Minibinder variants against the type III secretion protein HrpB4

A lone tryptophan sits among the alanines and leucines of a mostly helical site on HrpB4, a type III secretion protein from Burkholderiaceae. The binder is a 70-residue miniprotein that meets this site mainly through one helix. All structures and binding changes here are computational predictions, not experimental observations.

Target sequence: MVSLSTISASESVAFGAVSSVASLAAFPFARTAAALAAWRRNAIEAARWAHPSSWAPALDVKPALMSASFDGLREALASTSAGSLAACSRALLRAADVATPEFDSWRALDPAVLDALPVDDGLRVLRLRALLTRRAEVRRLVDKRIRRRLAQWVGVPLERLSAASLHGTEHLSANATDLARLVASGQLPPLEEIDEERLACEGYTLIARDMHEAEQSAMPARATSPCSLLRLALPRDMPPWPAGSVRELDVNGTALLFARLPELLPEWAWLFG

Starting binder: GLKVRIEKKKDYFKVTLEDDKGKEKIINIRVTKIDGKPRFKILYADKDVTSPEIIYAKSLLFVYYNNNYN

The two are predicted to dock like this:
């Protein structure tokens, strides 16, 4: 006798199989509390780690002028108490319109989660995002000193960027051609000449673009900046990126990277996974 | 380097910068709050004060103000 079973029409609602960063599950209570505590630990020292130009709103000066006078401010902050550092950091954040996240705003795989990483790790994720986009250029680099420098800047071996799970798209050759043209025309610096800060800025711009595309997919988070606290570690005036070429370049890269962050940053897997 | 003194006046702060030879430069700065954000407006600066010195004075007043009035 063959027993009949009702076959559910429901296949899988695995939103993670979608090619864009989509609306994701809210953090459970314990993870939310830990993420907010980590956010606050970063925030109370922001005056010490923020980019000099991020002080511009607090001091009512142009961002470009801050680098010339930053040593005096750094010295004053180095000699101040932890309580005074926290007070300065709160005032800096207030002037820059950086608000404490709402308790219920935390979502798995949302780029805003980068604000809960130690700043150096957050910057490494931004650089990883940029190198993922430039993976064809990374493969062609033969200079071992440059390859070691890049690996140091992202905190993982460059071979991890070539993994099949990070390739994800049929547009690899078109993306590589577009990037090579931009580098050859001088619109982007080659990896041999790029610096650590510029690489992080490129990653931020790509994540910000990808977050904007997720909003058009009816994503509930509508942040104007993907990671407003971490943003303070970057120049206020971002280096130019060819806006037209960014629009379609490596559009799935942020989602693919964030899916791999538990593997790439295992000490922070609880935050991403 | 430059020595700094900050004196609270009724409606502003007097910031005095002193070089190694004892020459003093004065910058008077008003702190106001707009939407909870402090603004640091220059009311007066000696003629020989440079833009880097103004930013330095604002920076040190920012640290002083948030240590004492925040």
């Amino acid at each position: 006798m063959v027993s009949l079973s009702t076959i559910s029409a429901s296949e899988s609602v695995a939103f993670g199989a979608v090619s864009s960063v989509a609306s994701l599950a809210a953090f459970p209570f314990a993870r939310t509390a830990a993420a907010l505590a980590a956010w606050r630990r970063n925030a109370i020292e922001a005056a010490r780690w923020a980019h000099p130009s991020s002080w511009a709103p607090a001091l009512d000066v142009k961002p470009a002028l801050m680098s010339a006078s930053f040593d005096g401010l750094r010295e004053a902050l180095a000699s101040t108490s932890a309580g005074s550092l926290a007070a300065c950091s709160r005032a800096l954040l207030r002037a820059a319109d950086v608000a404490t996240p709402e308790f219920d705003s935390w979502r798995a795989l949302d780029p805003a989660v980068l604000d809960a990483l130690p700043v150096d790790d957050g910057l490494r994720v931004l650089r990883l995002r940029a190198l993922l986009t430039r993976r064809a250029e990374v493969r062609r680099l033969v200079d071992k000193r440059i390859r070691r420098r890049l690996a140091q800047w992202v905190g993982v071996p460059l071979e991890r960027l070539s993994a099949a799970s990070l390739h994800g798209t049929e547009h690899l050759s078109a993306n590589a051609t577009d990037l090579a043209r931009l580098v050859a025309s001088g619109q982007l610096p080659p990896l041999e000449e790029i610096d650590e800060e510029r690489l992080a800025c490129e990653g931020y711009t790509l994540i910000a673009r990808d977050m904007h595309e997720a909003e058009q997919s009816a994503m509930p988070a509508r942040a104007t900046s993907p990671c407003s606290l971490l943003r303070l570690a970057l120049p206020r005036d971002m280096p130019p990126w060819p806006a037209g070429s960014v629009r379609e370049l490596d559009v799935n890269g942020t989602a693919l990277l964030f899916a791999r962050l538990p593997e790439l940053l295992p000490e922070w897997a609880w935050l991403f996974g | 380097g430059l020595k700094v003194r900050i004196e609270k006046k009724k409606d502003y702060f007097k910031v005095t910068l002193e070089d190694d030879k004892g020459k003093e430069k004065i910058i008077n700065i008003r702190v106001t709050k707009i939407d909870g954000k402090p603004r640091f407006k220059i009311l007066y600066a000696d003629k020989d004060v440079t833009s880097p010195e103004i930013i330095y004075a604002k920076s040190l007043l920012f640290v002083y103000y948030n240590n004492n009035y925040n």

Each trial mutates the parent sequence, meaning the best binder up to that point.

Trial 1 is I55L/N67L, both on the binder helix. I55 rests on target L65, M66 and S69, while N67 lies against target S84 and hydrogen-bonds to it. When modeled, the pair appears to impair binding and is dropped. There is no reliable structure for the variant, and neither mutation can be blamed alone.

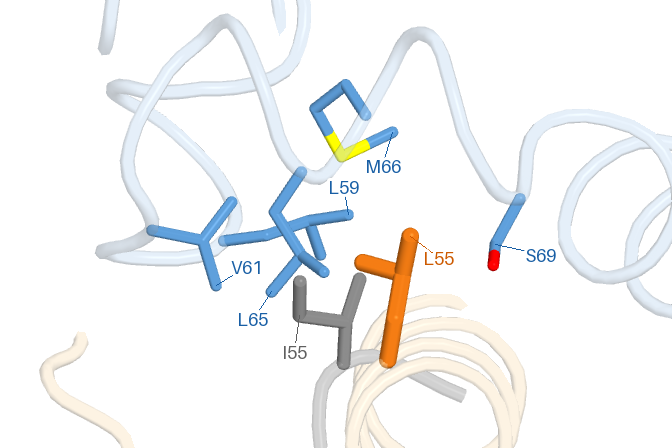
Binder I55L near target L65, M66 and S69, with the old side chain gray, the new one orange and target residues blue. Only one of the repeated predictions is pictured each time, with dashes for its possible hydrogen bonds; only those that persist from model to model count as bonds in the text.

Trial 2 is K37R/F62Q. K37, on the binder's fourth strand, touches target R94 and forms a salt bridge with D97. F62, on the helix, nestles among target W55, A58, L59, C88 and A91. The prediction is that this variant will lose a great deal of affinity, so it is discarded. Its placement is uncertain. A polar amide would plausibly suit that greasy patch much less than a phenyl ring does, but K37R may contribute too.

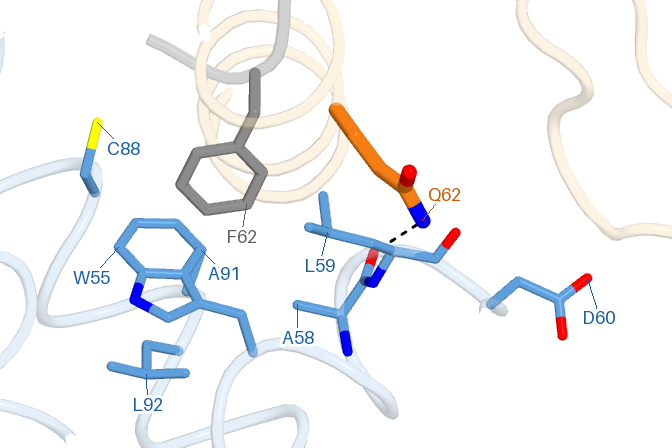
Binder F62Q among target W55, A58, L59, C88 and A91.

Trial 3, K58L, replaces a helix lysine that hydrogen-bonds to the backbone of target L59 and D60. Against the parent sequence, the computed result is worse, and lysine stays. No dependable pose emerges, though leucine's side chain cannot donate those bonds, which may explain the loss.

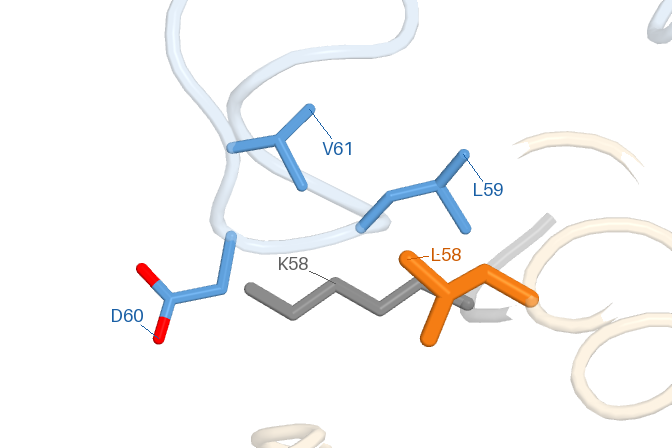
Binder K58L beside target L59, D60 and V61.

Trial 4, K58A, removes the same link to the target backbone. Affinity is estimated to be far lower than that of the parent sequence, which is retained. Again the geometry is unresolved. Since alanine costs more than leucine, side-chain reach or bulk probably matters here, apart from any hydrogen bonding.

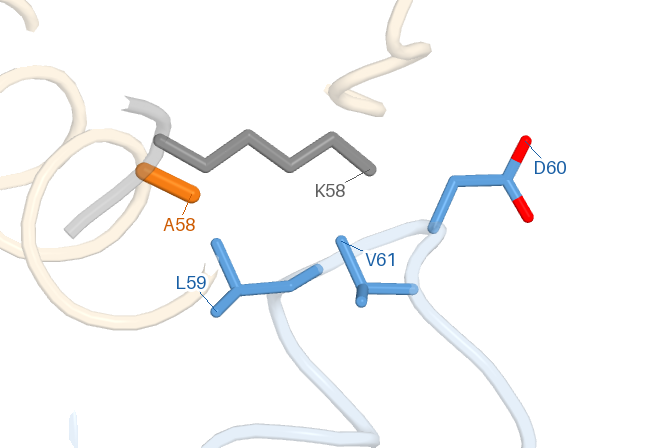
Binder K58A beside target L59, D60 and V61.

Trial 5, I55M, changes only the isoleucine lying on target L65, M66 and S69. It weakens predicted binding and is not kept. The new contacts cannot be assigned with confidence, but a flexible, unbranched methionine may fit less snugly than a compact, beta-branched residue.

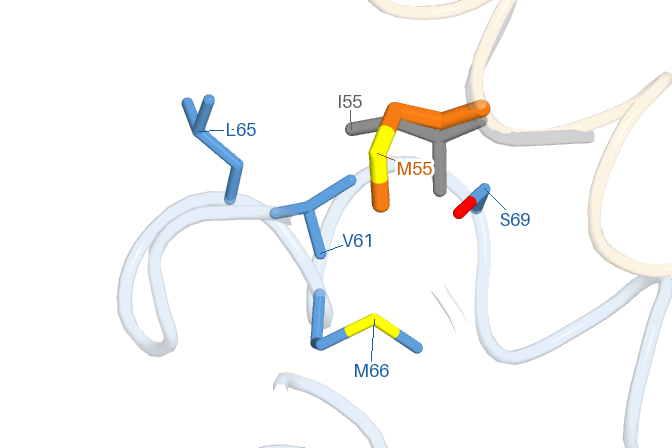
Binder I55M near target V61, L65, M66 and S69.

Trial 6 is N67T, near the end of the binder helix, where asparagine touches and hydrogen-bonds to target S84. In the model it appears to enhance binding greatly, and it enters the parent sequence. Threonine makes the same kinds of contact with S84, while binder K37 slips off target R94, so the contacts do not explain the gain. Possibly the shorter, stiffer side chain makes its bond at a lower entropic cost.

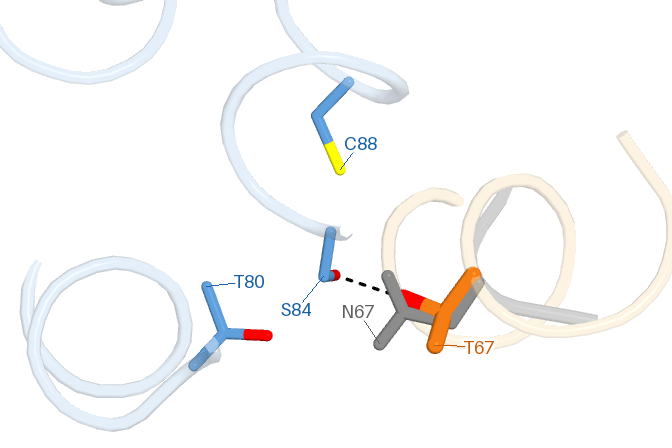
Binder N67T with target T80, S84 and C88.

Trial 7 is P52S/Y56N, early in the helix. In the current parent sequence, P52 only grazes target S69, and Y56 lies over target G72. This variant is expected to gain affinity, and both mutations carry forward. S52 hydrogen-bonds to S69, while N56 hardly reaches G72. Binder K37 returns to target R94, and binder I55 picks up target V61. The new hydrogen bond is a plausible cause, although neither mutation is tested alone.

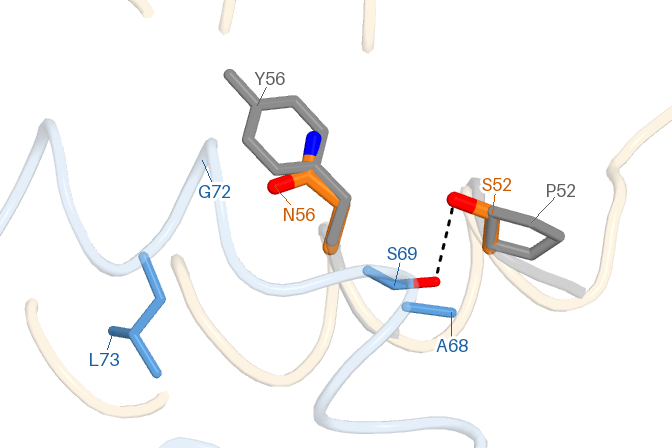
Binder P52S and Y56N facing target A68, S69, G72 and L73.

Trial 8, L60H, alters a helix leucine that just brushes target G72 and A76. The computed comparison favors it over the parent sequence, so it is adopted. H60 settles against A76, and binder V63 now reaches that alanine too, suggesting a closer fit between the helices.

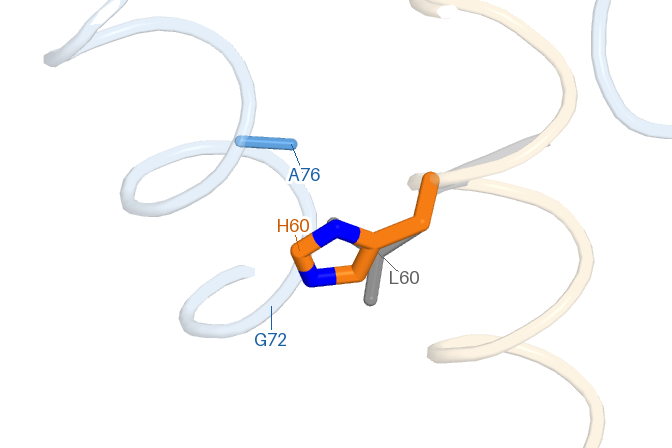
Binder L60H opposite target G72 and A76.

Trial 9 is P38L/S51E, on the fourth strand and the helix respectively, where neither old residue has a lasting target contact. Estimated affinity is higher than that of the parent sequence, and both are kept. E51 leans on target L65, and L38 skims target A58. Binder K37 adds contact with target A95, while binder K58 gives up its bond to target D60. Extra packing at the edges of the site may account for the gain, but the credit cannot be divided.

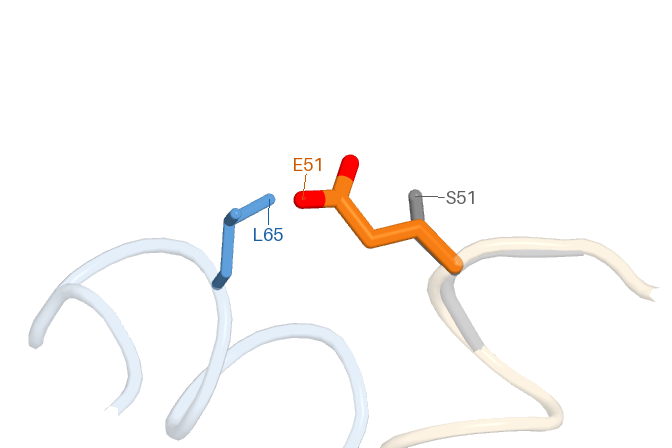
Binder S51E next to target L65.

Trial 10, E51L, replaces the glutamate now leaning on target L65. It leaves predicted binding about unchanged, so E51 stays. Leucine covers L65 as well, and binder K58 regains its bond to the backbone of target D60. Position 51 seems to offer carbon atoms for packing, with charge mattering little.

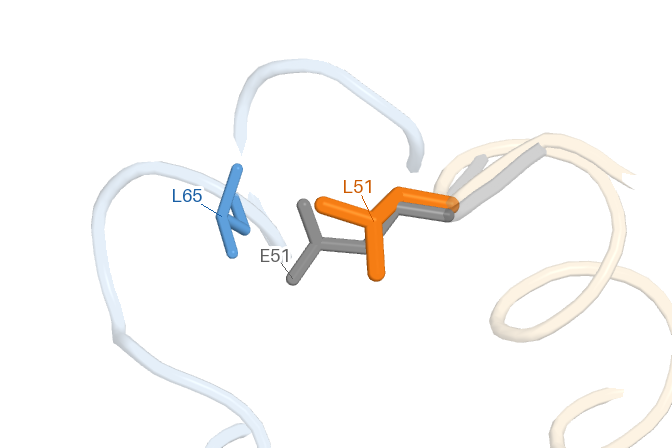
Binder E51L next to target L65.

Trial 11 is D35T, in a binder loop that makes glancing contact with target R94. As modeled, it appears to leave binding essentially unaffected and is not adopted. Threonine is just as marginal a neighbor of R94, so the aspartate's charge probably does little there.

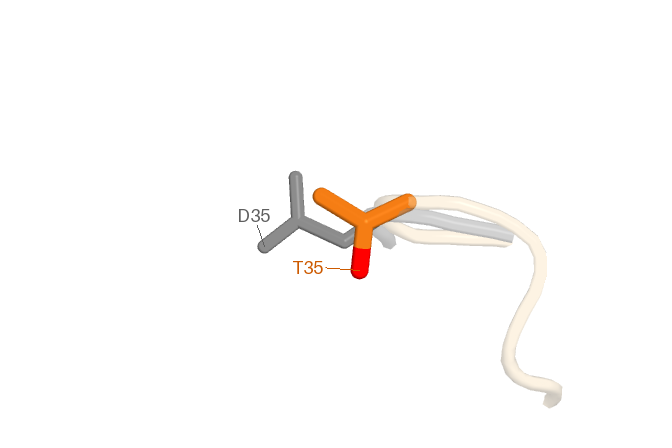
Binder D35T, with no target residue near enough to be drawn.

Trial 12 is S52E/H60N. S52 hydrogen-bonds to target S69, while H60 rests on target A76 and by now also bonds to the backbone of target G72. The variant is predicted to keep roughly the affinity of the parent sequence, which stands. Both new side chains only brush those partners. The lost hydrogen bonds may be worth little, as is common where water competes for them.

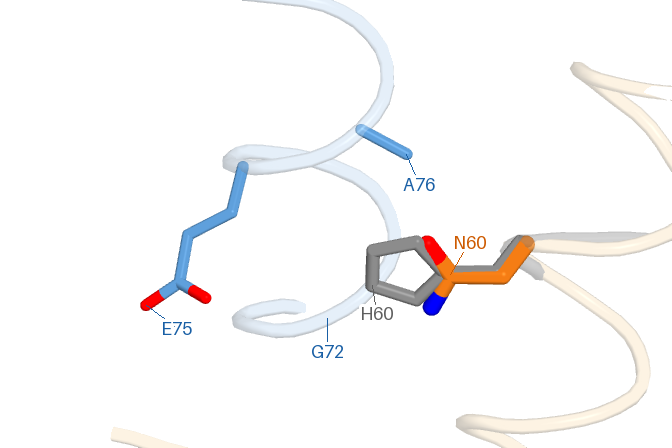
Binder H60N near target G72, E75 and A76.

Trial 13 is I55F/H60N. I55 sits among target V61, L65, M66 and S69, and H60 engages target G72 and A76. Next to the parent sequence, the computed outcome is far worse, and the pair is rejected. F55 reaches target L59 and F70 but leaves L65, and N60 scarcely meets A76. Binder K58 gains contacts with target D60 and V61. Because H60N is tolerated in trial 12, suspicion falls on the phenyl ring, which may be too bulky for this spot despite its new contacts.

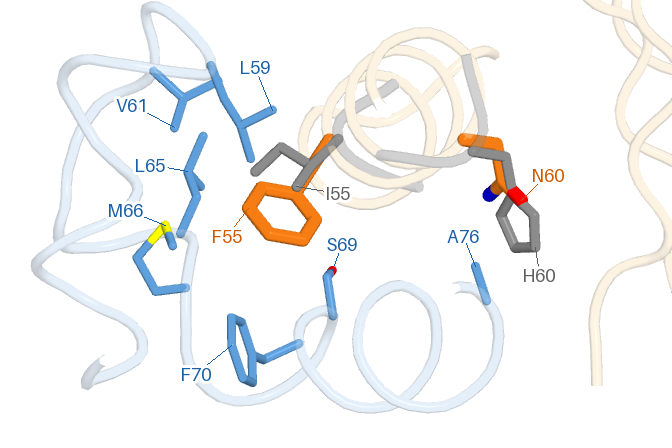
Binder I55F and H60N with target L59, V61, L65, M66, S69, F70 and A76.

Trial 14 is S52D/N68Y. S52 bonds to target S69, whereas N68, at the far end of the helix, has no stable partner on the target. The pair leaves modeled binding much the same and is not carried forward. D52 preserves the hydrogen bond and Y68 stays out of the interface, which is consistent with so little change.

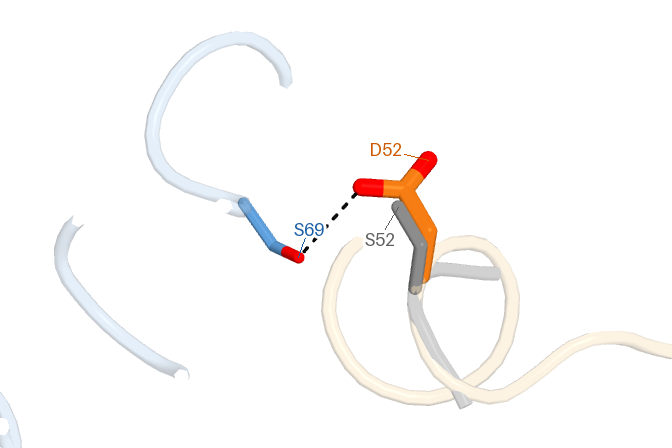
Binder S52D beside target S69.

Trial 15 is K37T/V63L. K37 lies along target R94 and A95 and pairs with D97, while V63, on the helix, fits against target A76, L77 and C88. This variant is expected to lose much of its affinity and is discarded. T37 retains only A95, L63 loses L77, and binder H60 comes away from target G72 and A76. The missing salt bridge could be responsible, as could a larger residue wedging the helices apart, or both.

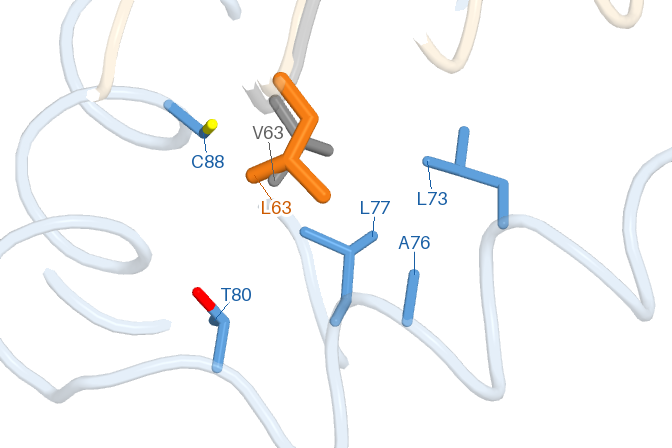
Binder V63L among target L73, A76, L77, T80 and C88.

Trial 16, K58M, revisits the lysine, which now bonds only to the backbone of target L59. The prediction puts it about level with the parent sequence, so K58 remains. Methionine lightly touches target L59 and V61, and binder F40 comes to rest on L59. A long, unbranched chain can apparently stand in for lysine, perhaps helped by F40. Leucine and alanine were tried in an earlier parent sequence, however, so that comparison is imperfect.

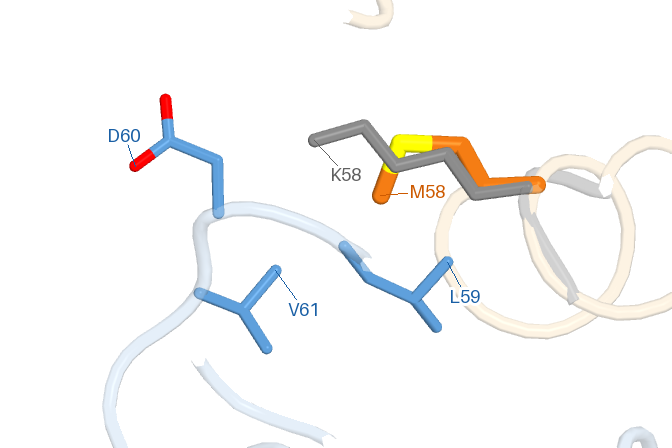
Binder K58M beside target L59, D60 and V61.

Trial 17 is I55V/H60Y, changing the isoleucine on target V61, L65, M66 and S69 and the histidine on target G72 and A76. Affinity is estimated to be close to that of the parent sequence, which is kept. Valine holds all of isoleucine's partners, in keeping with a preference for beta branching. Y60 lies on G72 and A76 and hydrogen-bonds to target E75. The backbone of binder L2 also bonds to E75, and binder K58 recovers target D60, yet these additions bring no clear net benefit.

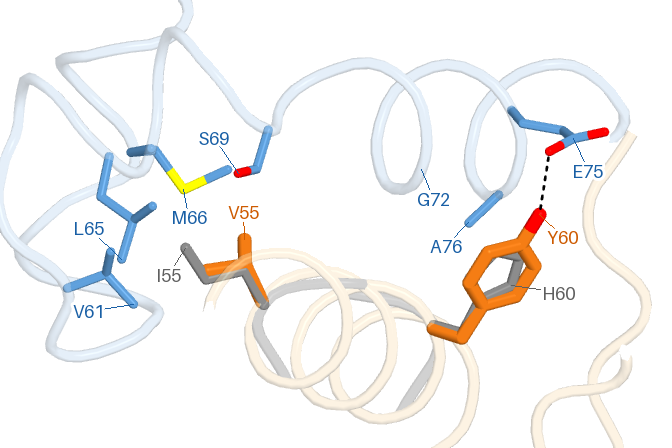
Binder I55V and H60Y with target V61, L65, M66, S69, G72, E75 and A76.

The best design overall comes from trial 9 and carries P38L/S51E/P52S/Y56N/L60H/N67T. It is predicted to bind far better than the starting binder, and its interface is modeled with confidence.

Final binder: GLKVRIEKKKDYFKVTLEDDKGKEKIINIRVTKIDGKLRFKILYADKDVTESEIINAKSHLFVYYNTNYN

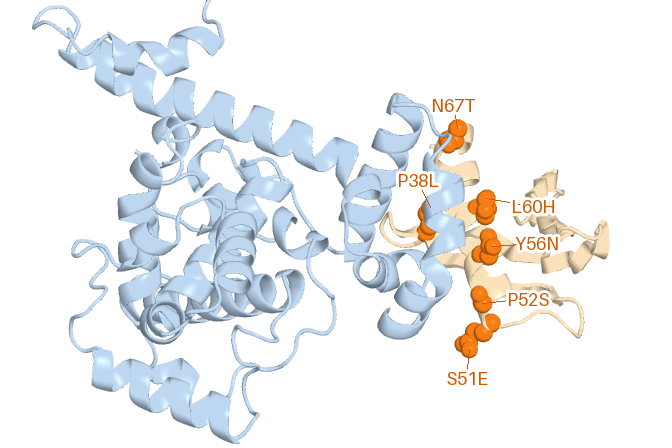
The whole final complex, with the target pale blue, the binder pale orange and side chains that differ from the start as orange spheres.

For this target, the predictions favor a helix with a closely fitted nonpolar center. That means a compact, beta-branched residue at binder position 55 against target V61, L65 and M66, phenylalanine at 62 in the patch around target W55, and valine at 63 against target A76, L77 and C88. Binder K37 adds a salt bridge to target D97 from the strand. The case for positions 37, 62 and 63 rests on contacts and paired mutations only. Binder S59 on target L73, N66 on target A87 and C88, and the G36 backbone bond to target R94 also belong to the interface but are never varied.

Around that center, the clearest predicted preference is threonine at binder position 67, facing target S84. Position 58 does best with a long chain such as lysine or methionine, and position 60 prefers histidine to leucine, with asparagine and tyrosine tolerated in the pairs tried. Position 51 accepts glutamate or leucine, and 52 accepts serine or an acidic residue. The predictions argue against methionine and probably phenylalanine at 55, against alanine or leucine at 58, and against the combinations I55L/N67L, K37R/F62Q and K37T/V63L.